# A minibinder against a putative transcriptional regulatory protein from Klebsiella

The surface that this minibinder covered on its target, a putative transcriptional regulatory protein from Klebsiella, was a patchwork of strands, loops and a helix. Hydrophobic side chains lay among polar and acidic ones, and two binder helices stretched across them.

Target sequence, possibly one domain of the protein: MDNRVTWGKDMDDAVLFNGCIINQEIIFNANMNELRPLAGDGECISLNAPTARCLLLLLQNCGKVISRDEFLAAVWETRGVVVSQNTFYQNISLLRKSLVKAGLSEDIIITVRQKGFSVAPNTLVIPLSDEECKNMNRVTLTHYQNNKVVDFISEEKEKA

Starting binder: QSEYQKVAVEFARKFLKFLDELRKANKKLSEEDRRAIRKGYAALVRKQREKARKNDSEEFTEEFREEMNEFFRNFREKFFKRQ

This is the structural model for those sequences.
């Protein structure tokens, strides 16, 4: 039931996910704000909470363009926080870098000029149950290769 | 939806099941074995994606299913038939 592949058009469908596999390469766990490689050589990445909420908003709305104002409202204003447009764009930039570090080979975040951002059309998003997310933490082929980095403000520089 | 998406979901689910089988059987994997599984999985995922961009046909999908089944058969034989 909760394992249904979600392609984004019908947000009125009953079950939302809190974790997924992206492009058969990485796992996103929204309960833990975490990206993990599924099998590749990436790093386990801890996302800042607003960055993780941006990713979740995108993945739950595949096939839709999400405007900057929609991100600001859904991710920050619902929590009583007002941030600049620059802060929003920095979060998107950090999200892209974090996805690459976790092992994603292609950029899944498309900039739609003057409208906002969307998930790339051929992106494969496979929802996971909470139990599946827990089991993935117990069996990993890659968690010993890199140290976990908690804050990625410096992701523009090579750091391990 | 597409034939590529159906096979990709199937492969990902079978891979998750395979990893869970290794965990439940308490299998100790050498670093060499872990590397072989990682490289094999990543190579098949990349090959599937590259070929799907050119040809999302039922014929390609069946070829990939055969490769996927061989991948799992080889590692299951290594880890489960030797006990």
């Amino acid at each position: 039931m909760d394992n249904r592949v979600t392609w984004g058009k019908d947000m009125d469908d009953a079950v939302l996910f809190n974790g997924c596999i992206i492009n058969q390469e990485i796992i996103f766990n929204a309960n833990m704000n975490e990206l993990r490689p599924l099998a590749g050589d990436g790093e386990c990445i801890s996302l800042n909470a607003p960055t993780a909420r941006c990713l979740l908003l995108l993945l739950q709305n595949c096939g839709k363009v999400i405007s900057r104002d929609e991100f600001l409202a859904a991710v920050w204003e619902t929590r009583g926080v007002v941030v600049s447009q620059n802060t929003f764009y920095q979060n998107i930039s950090l999200l892209r870098k974090s996805l690459v570090k976790a092992g994603l080979s292609e950029d899944i975040i498309i900039t739609v000029r003057q409208k906002g951002f969307s998930v790339a059309p051929n992106t494969l998003v496979i929802p996971l149950s909470d139990e599946e997310c827990k089991n993935m933490n117990r069996v990993t082929l890659t968690h010993y290769q890199n140290n976990k980095v908690v804050d990625f403000i410096s992701e523009e520089k090579e750091k391990a | 939806q597409s034939e590529y998406q159906k096979v990709a979901v199937e492969f990902a689910r079978k891979f998750l099941k395979f990893l869970d089988e290794l965990r439940k059987a308490n299998k100790k994997l050498s670093e060499e074995d872990r590397r072989a599984i990682r490289k094999g999985y990543a190579a098949l995922v990349r090959k599937q994606r590259e070929k799907a961009r050119k040809n999302d046909s039922e014929e390609f999908t069946e070829e990939f299913r055969e490769e996927m089944n061989e991948f799992f058969r080889n590692f299951r034989e290594k880890f489960f038939k030797r006990q």

All structures and outcomes here were computed, with designs judged at their predicted interfaces, and none was measured. Each round mutated the parent, the best binder up to that point.

## Round 1: A8D and Y41F

A8, in the binder's first helix, rested against target Q24 and made a backbone hydrogen bond to it. Y41, in the second helix, bonded to the backbone of Q24 and touched target L38 and A39. With A8D and Y41F, predicted binding was much weaker, and the parent was kept.

D8 retained alanine's contacts, but F41, lacking a hydroxyl, lost the hydrogen bond, and the binder shifted. The missing bond, the new charge or both may have been responsible.

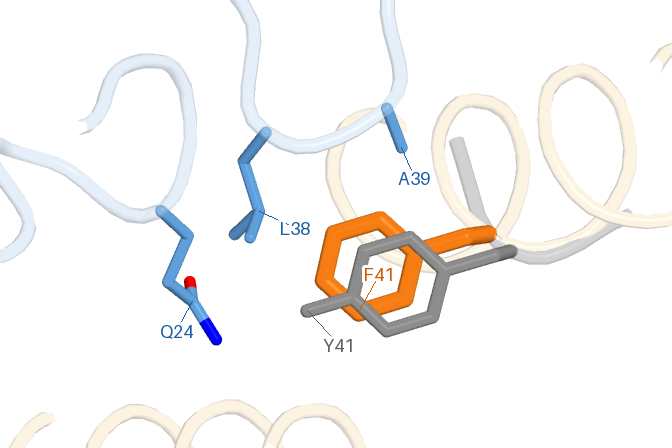
Y41F beside target Q24, L38 and A39, with the old side chain gray, the new one orange and target residues blue. The close-ups each come from a single predicted structure, whose polar contacts are dashed; the description keeps to bonds found in a majority of the models.

## Round 2: Q5L and V9A

In the first helix, Q5 lay against target L124 and V9 against target I126. Predicted affinity was lower with Q5L and V9A, so neither was retained.

Both positions kept their partners, while L5 also reached target W7 and A9 target V5. These contacts do not explain the decline.

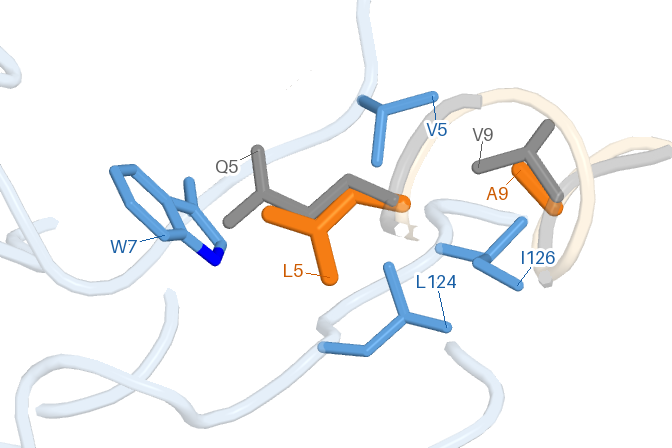
Q5L and V9A with target V5, W7, L124 and I126.

## Round 3: Q1S and R53A

The binder's terminal Q1 had no lasting contact with the target, while R53, in the second helix, formed a salt bridge with target E106. Q1S and R53A left predicted binding essentially unchanged, and the parent stayed.

Neither new residue engaged the target. The salt bridge apparently contributed little, as is common where water competes for the charges.

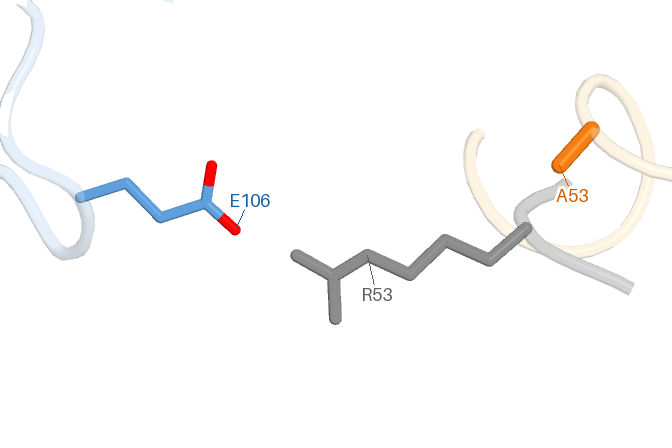
R53A and target E106.

## Round 4: R13A and Q48D

R13, in the first helix, bonded to the backbone of target P127 and paired with target E132. Q48, in the second, hydrogen-bonded to target Q24. R13A with Q48D gave far lower predicted affinity and was discarded.

The variant could not be placed reliably on the target. Alanine cannot make arginine's polar bonds, and aspartate is shorter than glutamine and cannot donate a hydrogen bond, so either change could have mattered.

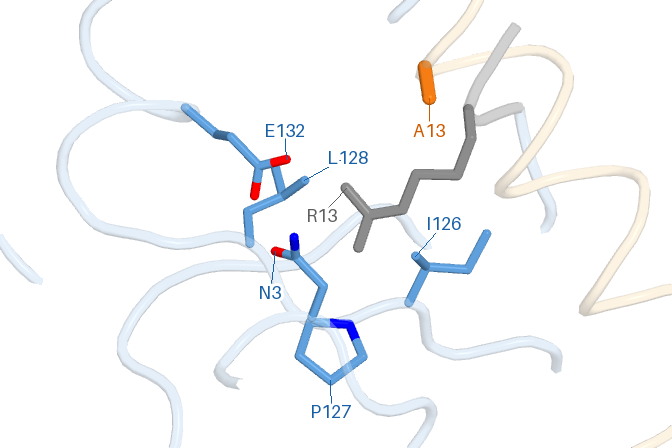
R13A, laid onto the parent's pose, near target I126, P127, L128 and E132.

## Round 5: Q5L and F11Y

Q5L again replaced the glutamine against target L124, now alongside F11Y, at a first-helix position that only grazed target Q24. Predicted binding was weaker, and the parent remained.

The binder shifted, L5 traded L124 for target W7, and Y11 made no persistent contact. Binder L16 also left target I21. Leucine may have drawn the helix out of place, although Q5L was never tested alone.

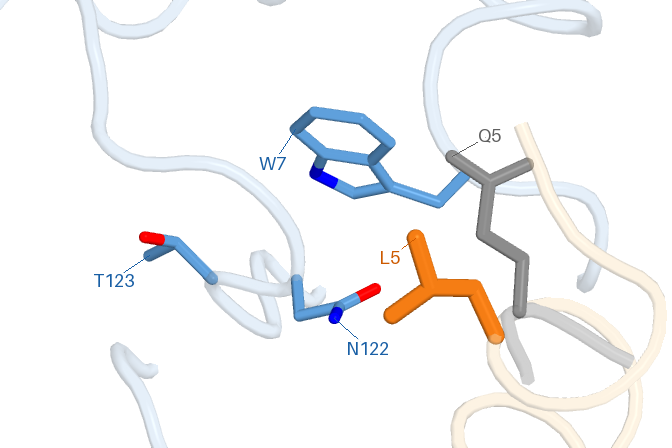
Q5L with target W7, N122 and T123, the old binder laid onto the new pose.

## Round 6: I37R and R53H

I37R replaced a second-helix isoleucine touching target L141, and R53H replaced the partner of target E106. The pair lowered predicted affinity and was dropped.

Neither new residue held a target contact, and binder R34 and R38 lost L141 too. Since the E106 bridge had seemed dispensable in round 3, the likelier cause was a charged side chain disrupting the hydrophobic contact with L141.

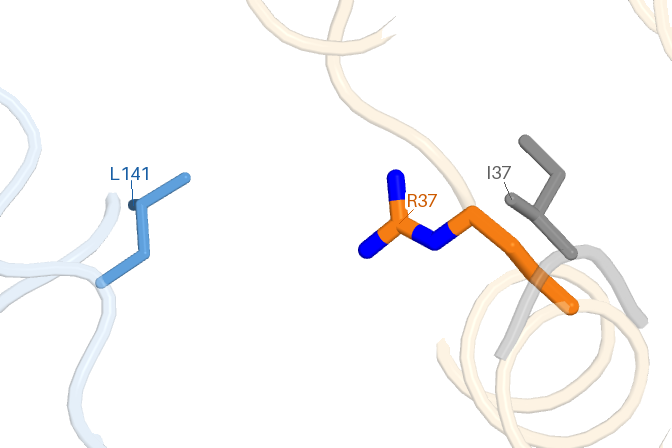
I37R and target L141.

## Round 7: R34L and R38E

In the second helix, R34 touched target L141 and Y144. R38 touched target A39 and L141, bonded to the L141 backbone and paired with target D41. After R34L and R38E, predicted binding was weaker, and both arginines were kept.

L34 made no stable contact, while E38 still met A39 but paired with target R138. The binder moved, and its F15 and L16 lost hydrophobic contacts. The new salt bridge probably could not offset those losses.

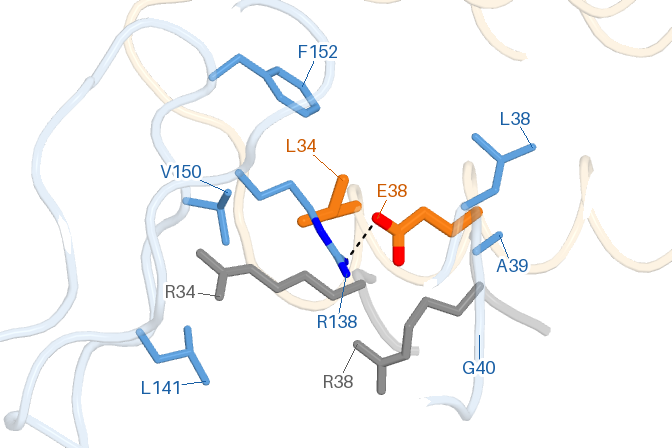
R38E and R34L with target residues including L38, A39, R138 and L141.

## Round 8: Q1Y and A8N

Q1Y changed the unengaged terminus, and A8N enlarged the alanine against target Q24. Predicted affinity fell, leaving the parent in place.

Y1 brushed target N3 and V125. N8 touched target Q24 and L124 but lost the backbone hydrogen bond, and binder Q5 lost L124. Asparagine may have crowded a space suited to a methyl group.

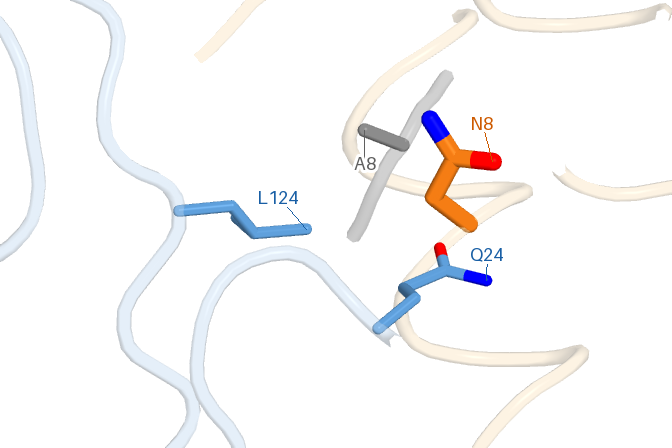
A8N with target Q24 and L124.

## Round 9: Q1I and V9I

Q1I put isoleucine at the free terminus, and V9I lengthened the valine against target I126. Predicted affinity was about the same, and neither mutation was adopted.

I1 stayed unengaged and I9 still met I126, although the binder shifted and its R38 exchanged target L141 for G40. The extra carbon at position 9 seemed tolerated, with no evident benefit.

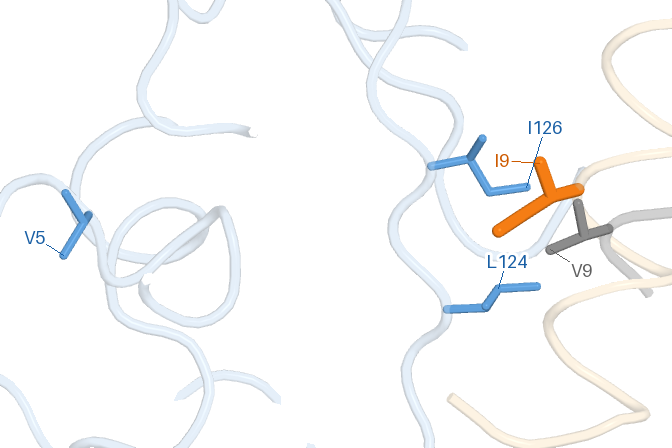
V9I with target V5, L124 and I126.

## Round 10: Q1I and A8E

Q1I at the unattached terminus was next combined with A8E, at the alanine bonded to target Q24. The variant was predicted to bind more weakly and was set aside.

I1 skimmed target M1, while E8 hydrogen-bonded to Q24 and reached target L124. The binder shifted, however, and its R49 lost bonds to target N23 and E25. With Q1I tolerated in round 9, suspicion fell on the bulk or charge of glutamate.

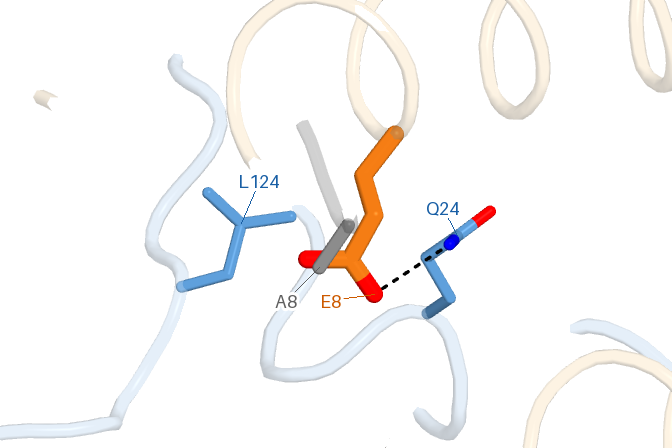
A8E with target Q24 and L124.

## Round 11: F11N and R53K

F11N replaced the ring at the fringe of target Q24, and R53K exchanged the base paired with target E106. Predicted binding was stronger, and this variant became the parent.

N11 still only grazed Q24, and K53 kept the salt bridge. Elsewhere, binder Y4 and Y41 formed new hydrogen bonds to Q24, though Y41 left target L38 and binder E50 approached the like-charged E106. A better fit around Q24 may explain the gain, which cannot be assigned to either mutation alone.

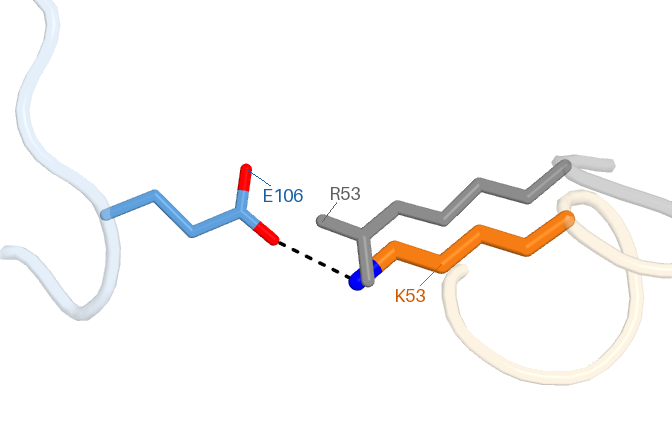
R53K and target E106.

## Round 12: N11L and K24P

Both N11L and K24P lay in the first helix, where N11 lightly touched target Q24 and binder K24 had no regular partner. Predicted affinity dropped sharply, and the round 11 parent stood.

L11 and P24 engaged the target no more than their predecessors. Binder Y41 regained target L38 but lost its new bond to Q24. Proline lacks the amide hydrogen that a helix needs, so it may have distorted the binder.

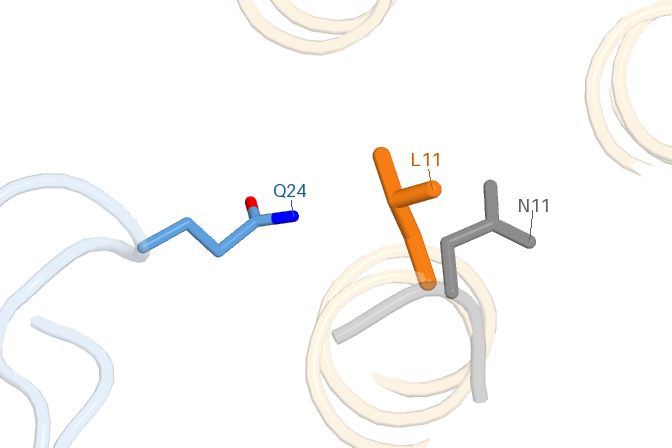
N11L and target Q24, the old binder laid onto the new pose.

## Round 13: L16P and Y41E

L16, in the first helix, nestled against target I21 and M136, while binder Y41 bonded to target Q24. With L16P and Y41E, predicted binding was far weaker, and both were rejected.

No dependable placement emerged. Proline probably disturbed the helix while removing a hydrophobic anchor, and glutamate put a charge where an aromatic ring had been.

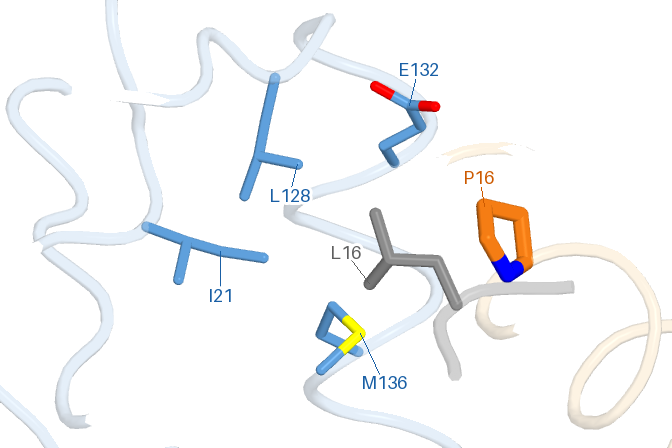
L16P, laid onto the parent's pose, with target I21, L128, E132 and M136.

## Round 14: A8K and R34W

A8K lengthened the residue bonded through the backbone to target Q24, and R34W replaced an arginine against target L141. The result was much lower predicted affinity, so the parent was unchanged.

K8 kept the backbone bond and reached target L124, while W34 met target V139 instead of L141. In the shifted complex, binder Y4 lost Q24 and binder Q5 lost L124. Crowding at position 8 was again plausible, though tryptophan may have contributed.

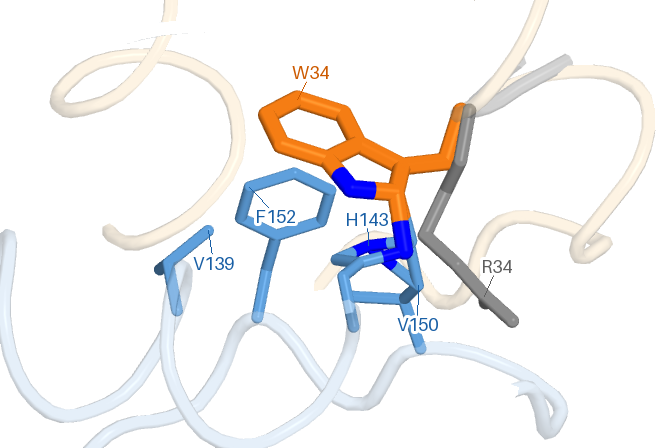
R34W with target V139, H143, V150 and F152, the old binder laid onto the new pose.

## Round 15: Y41T and V45Q

Y41 and V45 both met target Q24 from the second helix, the first by a hydrogen bond and the second by close packing. Y41T and V45Q greatly weakened predicted binding and were not kept.

Q45 still touched Q24, but T41 scarcely reached it. The binder slid, gaining some hydrophobic contacts while its Y4 and A8 lost their bonds to Q24. Threonine was probably too short to stand in for tyrosine.

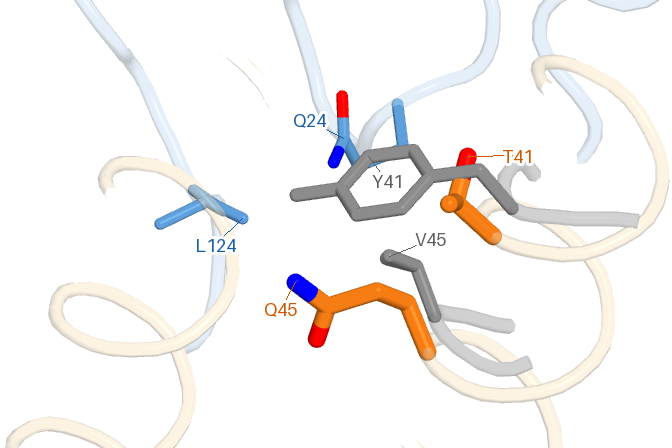
Y41T and V45Q with target Q24 and L124, the old binder laid onto the new pose.

## Round 16: F15M and Y41W

F15, in the first helix, covered target L38, A39 and L141, and binder Y41 bonded to target Q24. F15M with Y41W raised predicted affinity, and the variant became the parent.

M15 kept L38 and A39, while W41 touched both and bonded to the Q24 backbone. As the binder shifted, its Y4 lost Q24, but its L16 gained L38 and its R34 paired with target D41. Tryptophan offers a broad ring and a hydrogen-bond donor, and flexible methionine may have made room for it, though their effects were not separated.

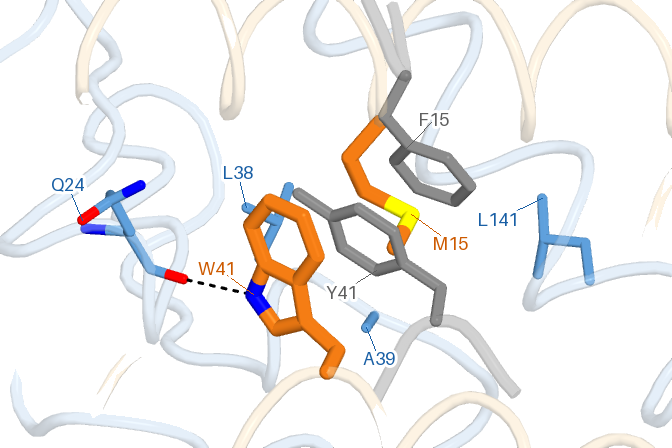
Y41W and F15M with target Q24, L38, A39 and L141.

## Round 17: A12D and R34Y

A12, in the first helix, made light contact with target I21, Q24, L38 and I126, and binder R34 now paired with target D41. Predicted binding was much weaker with A12D and R34Y, and neither was carried forward.

The binder took a different pose, with D12 bonded to Q24 and touching I126, and Y34 against target L141. A charge in largely hydrophobic surroundings and the lost salt bridge were both plausible causes.

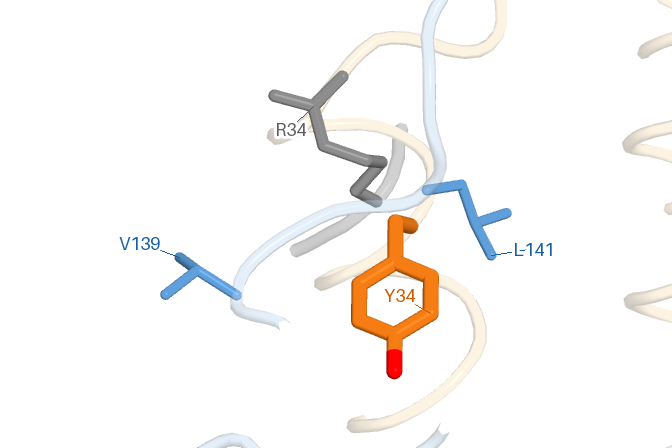
R34Y with target V139 and L141, the old binder laid onto the new pose.

## The final design

The best design came from round 16 and carried F11N, F15M, Y41W and R53K. Its interface was modelled with confidence, and its predicted binding was far stronger than that of the starting binder.

Final binder: QSEYQKVAVENARKMLKFLDELRKANKKLSEEDRRAIRKGWAALVRKQREKAKKNDSEEFTEEFREEMNEFFRNFREKFFKRQ

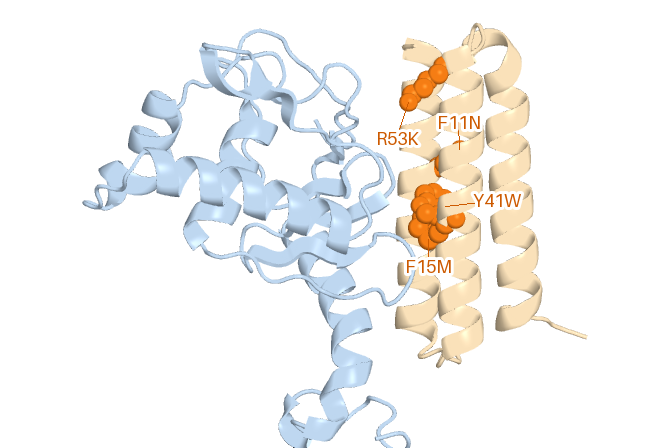
The final complex, with the target pale blue, the binder pale orange and side chains that differ from the start as orange spheres.

## What this target wants from a binder

The predictions favor a close fit around target Q24, with a small alanine at binder position 8, valine at 45, and an aromatic hydrogen-bond donor at 41, best of all tryptophan accompanied by M15. Hydrophobic side chains at binder positions 9, 15 and 16 covered target I21, L38, A39, L124, I126 and M136, with binder Q5 also against L124.

They also favor basic residues facing the target's acids: binder R13 with E132, R34 with D41, and R49 with E25. The bridge from binder position 53 to target E106 seemed optional, and position 1 offered little.

Because mutations came in pairs, the cautions are inferences. The predictions argue against larger polar residues at binder position 8, leucine at 5, charge at 12 or 37, proline in the first helix, and side chains at 41 that lack either the ring or the donor. New contacts often accompanied weaker predicted binding when established ones were displaced.